The target is a bacterial response regulator, or possibly one domain of it.

Target sequence: MVVLVINEDFLLRKLVCTFFEMNGYKVVEARSYAEGYMRANAYKPQALVIDNILDSVSCLATCKKIQSLPNMETAEFVIFTNYENELLDTSSIKLKGTLTKPYILSKLREYFPPLNREYPPDTSYYIH

Starting nanobody, numbered sequentially along the chain: EVQLVESGGGLVQAGGSLRLSCVASGITLSKNVIAWYRQPPGNERDWVATILGYLKIYADSVKGRFTVSRDNAKNTLYLQMNSLEPEDTATYYCWDYDNKIWGQGTLVTVSS

The two are predicted to dock like this:
Amino acid sequence: MVVLVINEDFLLRKLVCTFFEMNGYKVVEARSYAEGYMRANAYKPQALVIDNILDSVSCLATCKKIQSLPNMETAEFVIFTNYENELLDTSSIKLKGTLTKPYILSKLREYFPPLNREYPPDTSYYIH
Amino acid sequence: EVQLVESGGGLVQAGGSLRLSCVASGITLSKNVIAWYRQPPGNERDWVATILGYLKIYADSVKGRFTVSRDNAKNTLYLQMNSLEPEDTATYYCWDYDNKIWGQGTLVTVSS
């Protein structure tokens, strides 16, 4: 199962990507909505974790564009927000849920159960 | 108001060990994304390690030598540095991602 993570911030992007890798998901990352759109088209992810706002621009237009790509009609979106229920109108996208602090890891586990539940719990990861 | 205070820096010989501390006030460390950065003399700050909940990630340059940990009762983040090399010489900083706050830093000098 492939998940695309779209977040400009290095720390949050790497933490979320490491969560997915640790739990047996294949993960693709993007630093911008434009890169995210291109990678969604290339990799056809089943789910996306996308930052709500980048450079004062809402994710909603990008989500709609990604949903309109061939074979992306069933992709589910998880939106990373600073506050729960920050988004006012997500009716046009397949929203799985939202992520907000301090519940990032617990919500990720709720939305994305481990695929490798017997995997050893070494939580130390090394990033280039 | 949020404050981060680093301590534990000093002079150590190559191959030695140090443990750095970052004491936080005004936040609960277990809920925030907290990181260690370092700034070598005359260079920019480089990321070293990050902790969120049980998840710990490290720069490749500290692979197998550094360990980040947390004591929730003391609201303190630690960086255990083993097998220190002269290239580890830097001022080490805590960073609170959520509040965008740096600590004042603690100097580590590794002599050859």
């Amino acid at each position: 199962m492939v998940v695309l993570v779209i977040n400009e911030d290095f720390l949050l992007r790497k933490l979320v990507c490491t969560f997915f890798e640790m739990n047996g998901y294949k993960v693709v990352e993007a630093r911008s909505y434009a890169e995210g759109y291109m990678r969604a088209n290339a990799y056809k992810p089943q789910a996306l974790v996308i930052d709500n706002i980048l450079d004062s621009v809402s994710c909603l237009a990008t989500c709609k564009k990604i949903q309109s790509l061939p074979n992306m009609e069933t992709a589910e979106f998880v939106i990373f927000t600073n506050y729960e229920n920050e988004l006012l109108d997500t009716s046009s996208i397949k929203l799985k849920g939202t992520l907000t602090k301090p519940y990032i890891l617990s919500k990720l586990r709720e939305y994305f159960p481990p695929l490798n539940r017997e995997y050893p719990p070494d939580t130390s990861y090394y990033i280039h | 108001e949020v404050q981060l205070v680093e301590s534990g820096g000093g002079l150590v010989q190559a191959g030695g060990s140090l443990r750095l501390s970052c004491v936080a006030s005004g936040i609960t460390l277990s809920k925030n994304v907290i990181a260690w950065y370092r700034q070598p003399p005359g260079n920019e700050r480089d990321w070293v390690a990050t902790i969120l909940g049980y998840l710990k990630i490290y720069a490749d340059s500290v692979k197998g030598r550094f360990t980040v940990s947390r004591d929730n009762a003391k609201n303190t983040l630690y960086l255990q540095m083993n097998s220190l090399e002269p290239e580890d010489t830097a001022t080490y900083y805590c960073w609170d991602y959520d509040n965008k706050i740096w600590g004042q830093g603690t100097l580590v000098t590794v002599s050859s």

All structures and changes in binding described here come from computation, and none has been measured.

## Step 1: position 57

The starting nanobody is the first parent. What follows from mutating I to L at position 57, in CDR2?

Prediction: The mutant is a poorer predicted binder. The parent's I57 rests against the target's K14, L15, T18 and I127. The mutant cannot be placed reliably on the target, so its contacts offer no explanation. I57 stays.

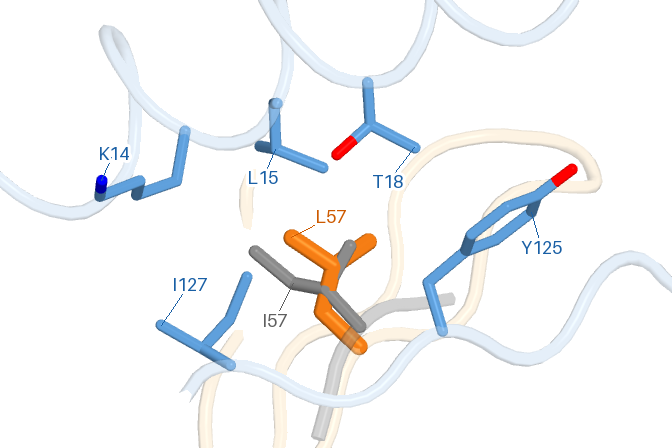
I to L at position 57 near target K14, L15, T18 and I127, with the old side chain gray, the new one orange and target residues blue. These views use one predicted model apiece and draw its polar contacts as dashes; the text goes by what most predictions agree on, which may be fewer bonds.

## Step 2: position 31

How does K to P at position 31, in CDR1, affect the design?

Prediction: The mutation is predicted to be neutral. Both side chains only graze the target's P102, which suggests that this position contributes little. The parent is kept.

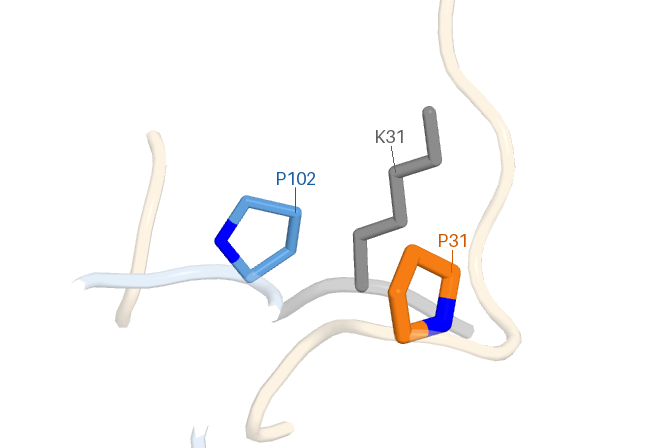
K to P at position 31, beside target P102.

## Step 3: positions 35 and 52

What happens with A to I at position 35, in CDR1, together with L to Y at position 52, in CDR2?

Prediction: The pair scores far below the parent and is dropped. In the parent, A35 just brushes target L11, while L52 lies against target L15, I104 and L105. Both replacements add bulk, but the resulting complex is too uncertain to show whether either causes crowding.

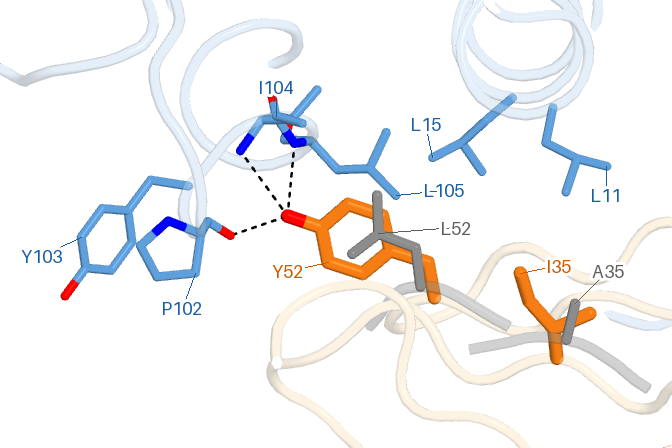
A to I at position 35 and L to Y at position 52, with target L11, L15, P102, I104 and L105.

## Step 4: position 33

What is the effect of V to I at position 33, in CDR1?

Prediction: The modelled interaction gets stronger, and this design becomes the parent. Both residues touch target L15, so no new partner explains the gain. Isoleucine keeps valine's branch near the backbone and adds a carbon, which may fill the space against this hydrophobic helix more snugly.

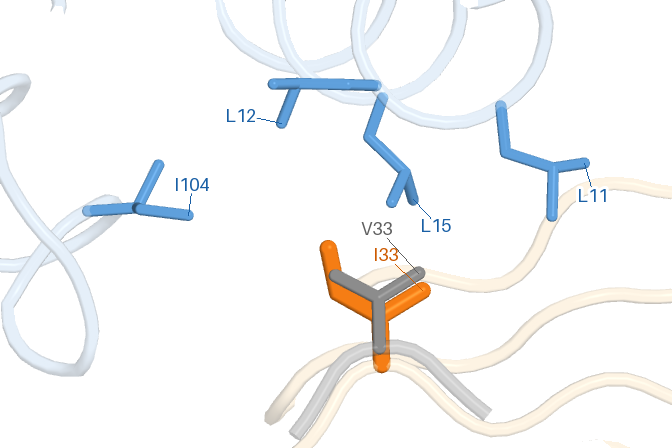
V to I at position 33, among target L11, L12, L15 and I104.

## Step 5: position 57

With I33 in place, how does I to L at position 57 fare?

Prediction: Predicted affinity is lower, and I57 is retained. The binder's L57 reaches the same target residues, K14, L15, T18 and I127, but its Y54 loses a hydrogen bond to target R109. The two isomers branch at different carbons, so a change of shape may be enough to shift the loop.

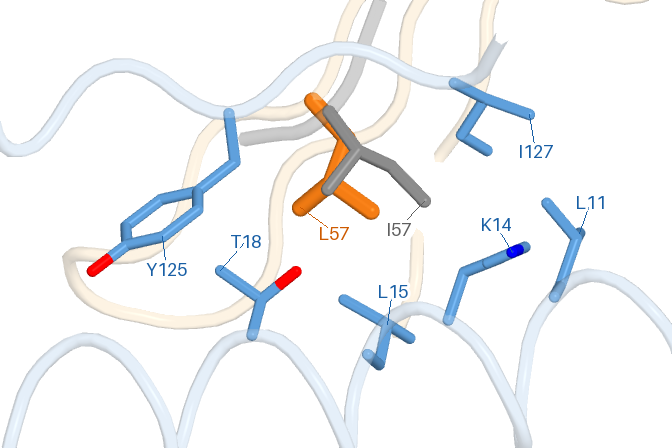
I to L at position 57, facing target K14, L15, T18 and I127.

## Step 6: position 97

What does Y to D at position 97, in CDR3, do?

Prediction: The mutation is predicted to be beneficial and is carried forward. The binder's Y97 lay against target D9 and hydrogen-bonded to it. D97 touches target L11 and puts a negative charge near D9, which is normally unfavorable. Elsewhere, however, the binder's K100 gains a salt bridge to D9, its I33 reaches target L11, and its L55 meets target Y125. Removing the large ring may let the binder settle enough to outweigh the repulsion.

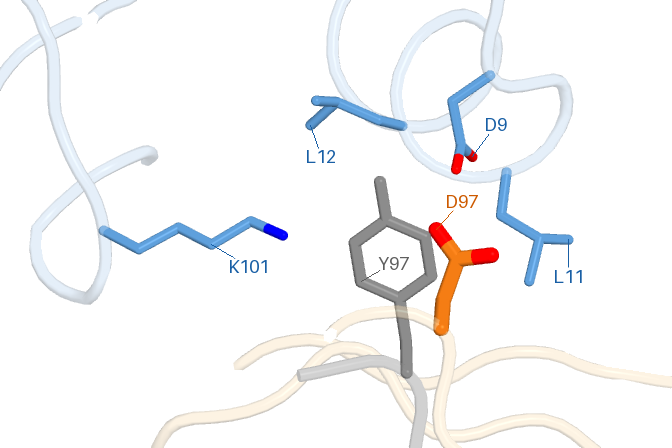
Y to D at position 97, near target D9, L11, L12 and K101.

## Step 7: positions 52 and 97

How does the design respond to L to Y at position 52 combined with D to N at position 97?

Prediction: It is a better predicted binder and becomes the parent. The binder's Y52 keeps leucine's contacts with target L15, I104 and L105 and adds a hydrogen bond to the backbone of P102. Its N97 still touches target L11 and replaces the charge repulsion with a hydrogen bond to D9. The binder's L55 also trades target Y125 for M22.

Both mutations make chemical sense, but their contributions cannot be separated. Since Y52 is accommodated here, the loss in step 3 may reflect I35 or the different parent.

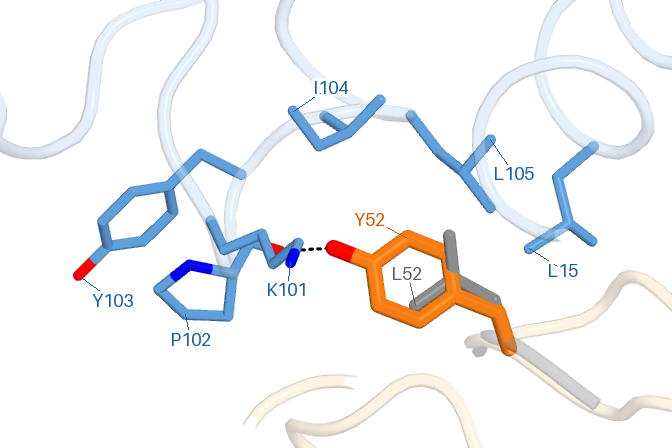
L to Y at position 52, with target L15, P102, I104 and L105.

## Step 8: position 57

What comes of I to V at position 57?

Prediction: The modelled interaction gets weaker, so the parent stands. The binder's V57 holds on to target T18 but loses K14, L15 and I127, and its T50 loses target L11. Valine branches like isoleucine but is apparently too short to span this site.

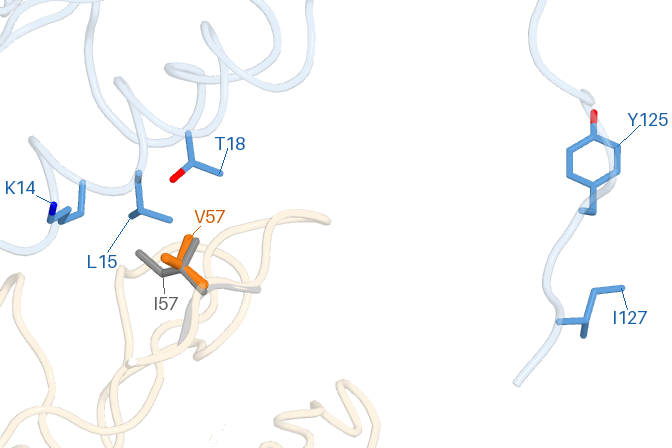
I to V at position 57, near target K14, L15, T18 and I127.

## Step 9: positions 58 and 97

What if Y to N at position 58, in CDR2, accompanies N to K at position 97?

Prediction: Predicted affinity is much lower, and neither mutation is kept. The binder's Y58 lay against target S124 and Y126 and made backbone hydrogen bonds with Y125 and I127, whereas N58 makes no lasting contact. The ring may help hold that strand pairing in place.

The binder's K97 touches target D9 and L11 and forms a salt bridge with D9, but sits near the positive K101. Meanwhile, the binder's K100 loses its own bridge to D9, and its I33 and T50 lose target L12 and L11, respectively. Either mutation could drive the decline.

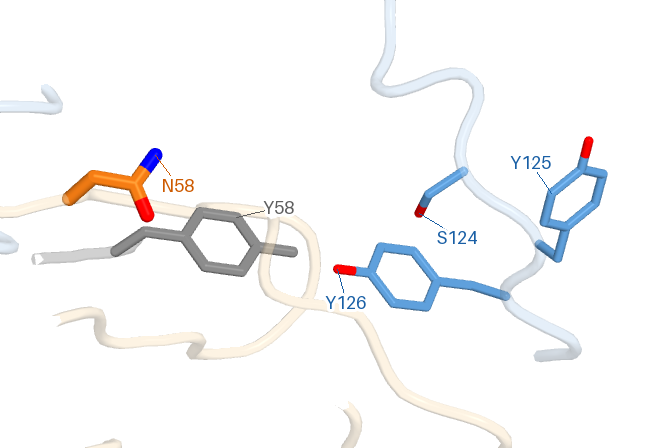
Y to N at position 58, alongside target S124, Y125 and Y126.

## Step 10: positions 35 and 57

How do A to V at position 35 and I to W at position 57 perform together?

Prediction: The pair is predicted to be strongly deleterious and is discarded. No dependable binding arrangement emerges. Tryptophan may be too large for the space I57 fills among target K14, L15, T18 and I127, or valine may crowd the spot where A35 grazes target L11.

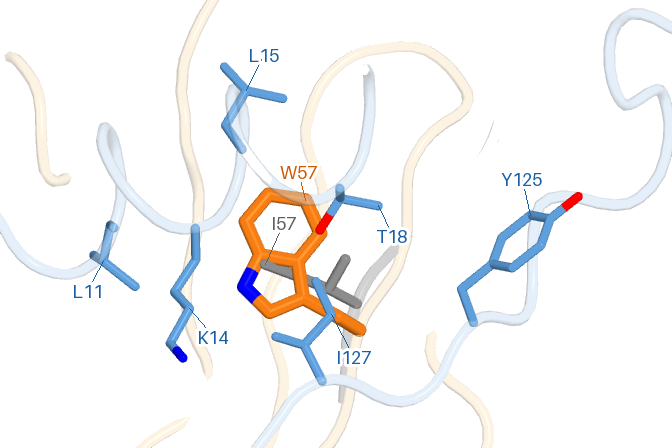
I to W at position 57, with target L11, K14, L15, T18 and I127.

## Step 11: position 55

What is the result of L to F at position 55, in CDR2?

Prediction: The mutant scores far below the parent, which is kept. The binder's L55 sits in a hydrophobic patch of target L15, F19, M22 and L105. F55 touches all of these plus T18, but the binder's T50 loses target L11 and its Y54 loses target L105. The rigid ring probably displaces its neighbors.

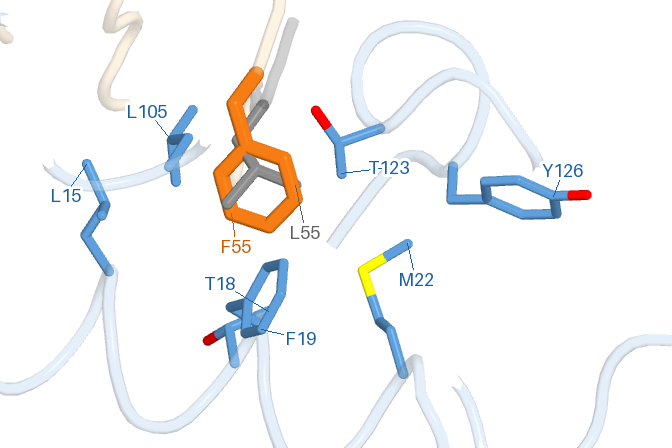
L to F at position 55, against target L15, T18, F19, M22 and L105.

## Step 12: position 97

Where does N to W at position 97 leave the design?

Prediction: The modelled interaction gets much weaker, and N97 stays. The binder's W97 preserves the hydrogen bond to target D9 and spreads over D9, L11, L12 and K101. Yet its I33 loses target L11 and L12, and its T50 loses L11. As step 6 suggested, a large ring here seems to keep other binder residues off the helix.

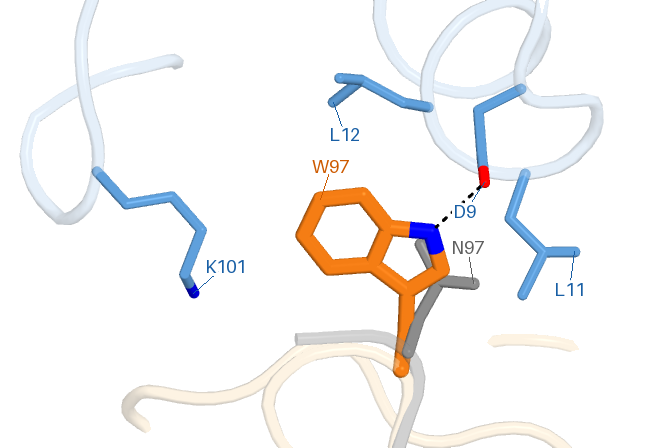
N to W at position 97, among target D9, L11, L12 and K101.

## Step 13: positions 33 and 55

What happens when I to E at position 33 joins L to F at position 55?

Prediction: This is a far poorer predicted binder, with no trustworthy placement on the target, and it is set aside. Glutamate would bring a charge to where I33 touches target L11, L12 and L15, which is usually costly. However, F55 alone already scores far below L55, so the effect of E33 is unresolved.

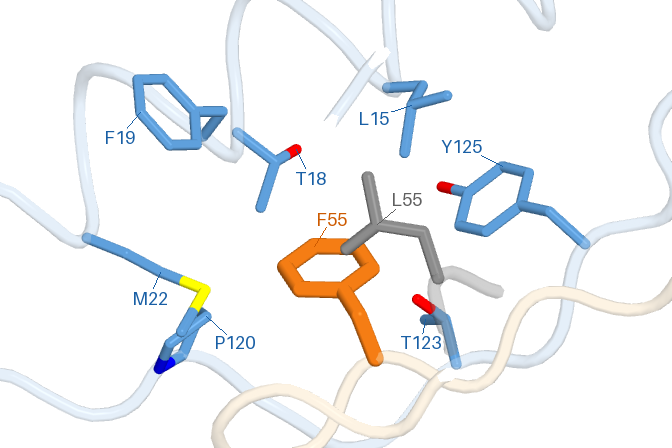
L to F at position 55, near target L15, T18, F19 and M22.

## Step 14: position 55

How does L to T at position 55 compare with the parent?

Prediction: Predicted affinity falls sharply, so L55 remains. The binder's T55 touches target L15 and Y125 but gives up F19, M22 and L105. Its T50 also loses target L11 and L15, and its Y54 loses L105. Threonine seems too short and polar for a patch where phenylalanine seemed too bulky.

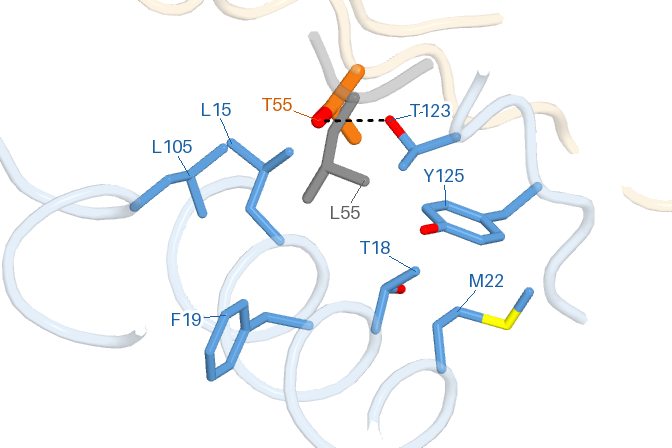
L to T at position 55, with target L15, F19, M22, L105 and Y125.

## Step 15: positions 54 and 57

What follows from Y to F at position 54, in CDR2, along with I to V at position 57?

Prediction: The combination scores far below the parent and is not adopted. The binder's F54 touches target R109 in place of L105 and T123, while its V57 keeps target T18 and I127 but loses K14 and L15. The binder's T50 and Y52 also lose target L11 and I104, respectively. V57 alone cost less in step 8, so removing the Y54 hydroxyl probably adds to the loss.

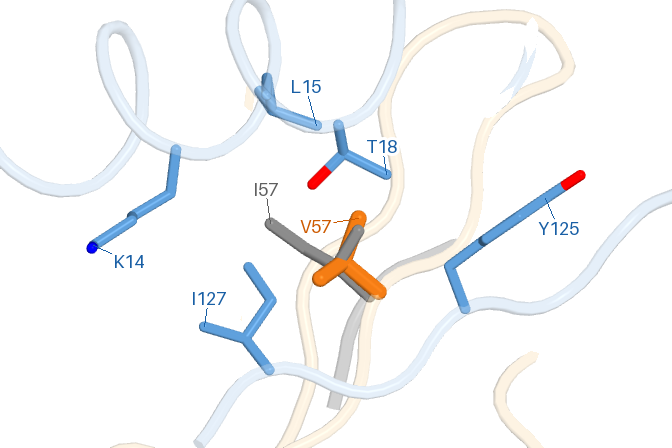
I to V at position 57, facing target K14, L15, T18 and I127.

## Step 16: positions 33 and 52

What is the outcome of I to L at position 33 with Y to F at position 52?

Prediction: The modelled interaction gets weaker, and the parent is kept. The binder's L33 retains target L11 and L12 but loses L15. Its F52 still touches target L15, I104 and L105 but has no hydroxyl to bond with the P102 backbone. The binder's A35 gains target L11, while its T50 loses L11 and L15 and its I57 loses K14. Altered packing, the missing hydrogen bond or both could be responsible.

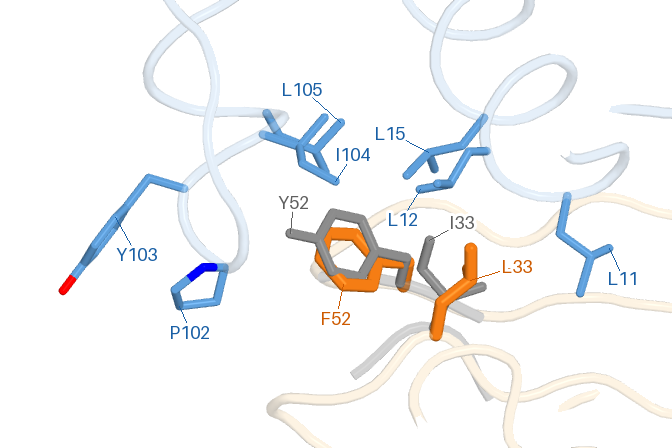
I to L at position 33 and Y to F at position 52, with target L11, L12, L15, P102, I104 and L105.

## The resulting design

The best design comes from step 7 and carries V to I at position 33, L to Y at position 52 and Y to N at position 97. Its predicted affinity is far higher than the starting nanobody's, and its interface is modelled with confidence.

Final sequence: EVQLVESGGGLVQAGGSLRLSCVASGITLSKNIIAWYRQPPGNERDWVATIYGYLKIYADSVKGRFTVSRDNAKNTLYLQMNSLEPEDTATYYCWDNDNKIWGQGTLVTVSS

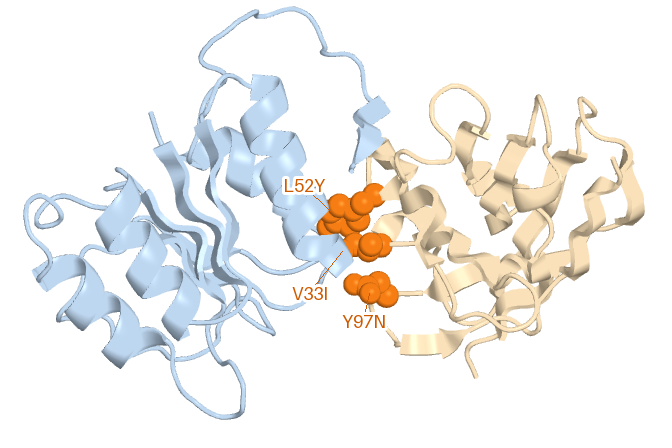
The final complex, with the target pale blue, the binder pale orange and the side chains that differ from the start as orange spheres.

## What this target wants

The predictions favor closely fitting aliphatic side chains on the target's helices: binder I33 against L11, L12 and L15, binder L55 against L15, F19, M22 and L105, and binder I57 against K14, L15, T18 and I127. Tyrosine at binder position 52 covers hydrophobic surface while bonding to the target's P102 backbone, though its benefit was never isolated. The binder's Y54 also appears worth keeping.

Along the target's 123 to 128 segment, the modelled interface relies on backbone hydrogen bonds from binder K56, Y58, D60 and G64, with the Y58 ring lying alongside. Binder W47 covers target F10, L11 and I127. Near target D9, the predictions favor a small polar residue at binder position 97, with asparagine in the best design, while binder K100 and D98 form salt bridges to target D9 and K101, respectively.

They disfavor large rings at binder position 97, phenylalanine or threonine at 55, and leucine or valine at 57. Enlarging A35 or putting a charge at 33 looks risky, although both were tried only alongside other mutations. Extra contacts from one side chain do not appear to help when its neighbors lose theirs.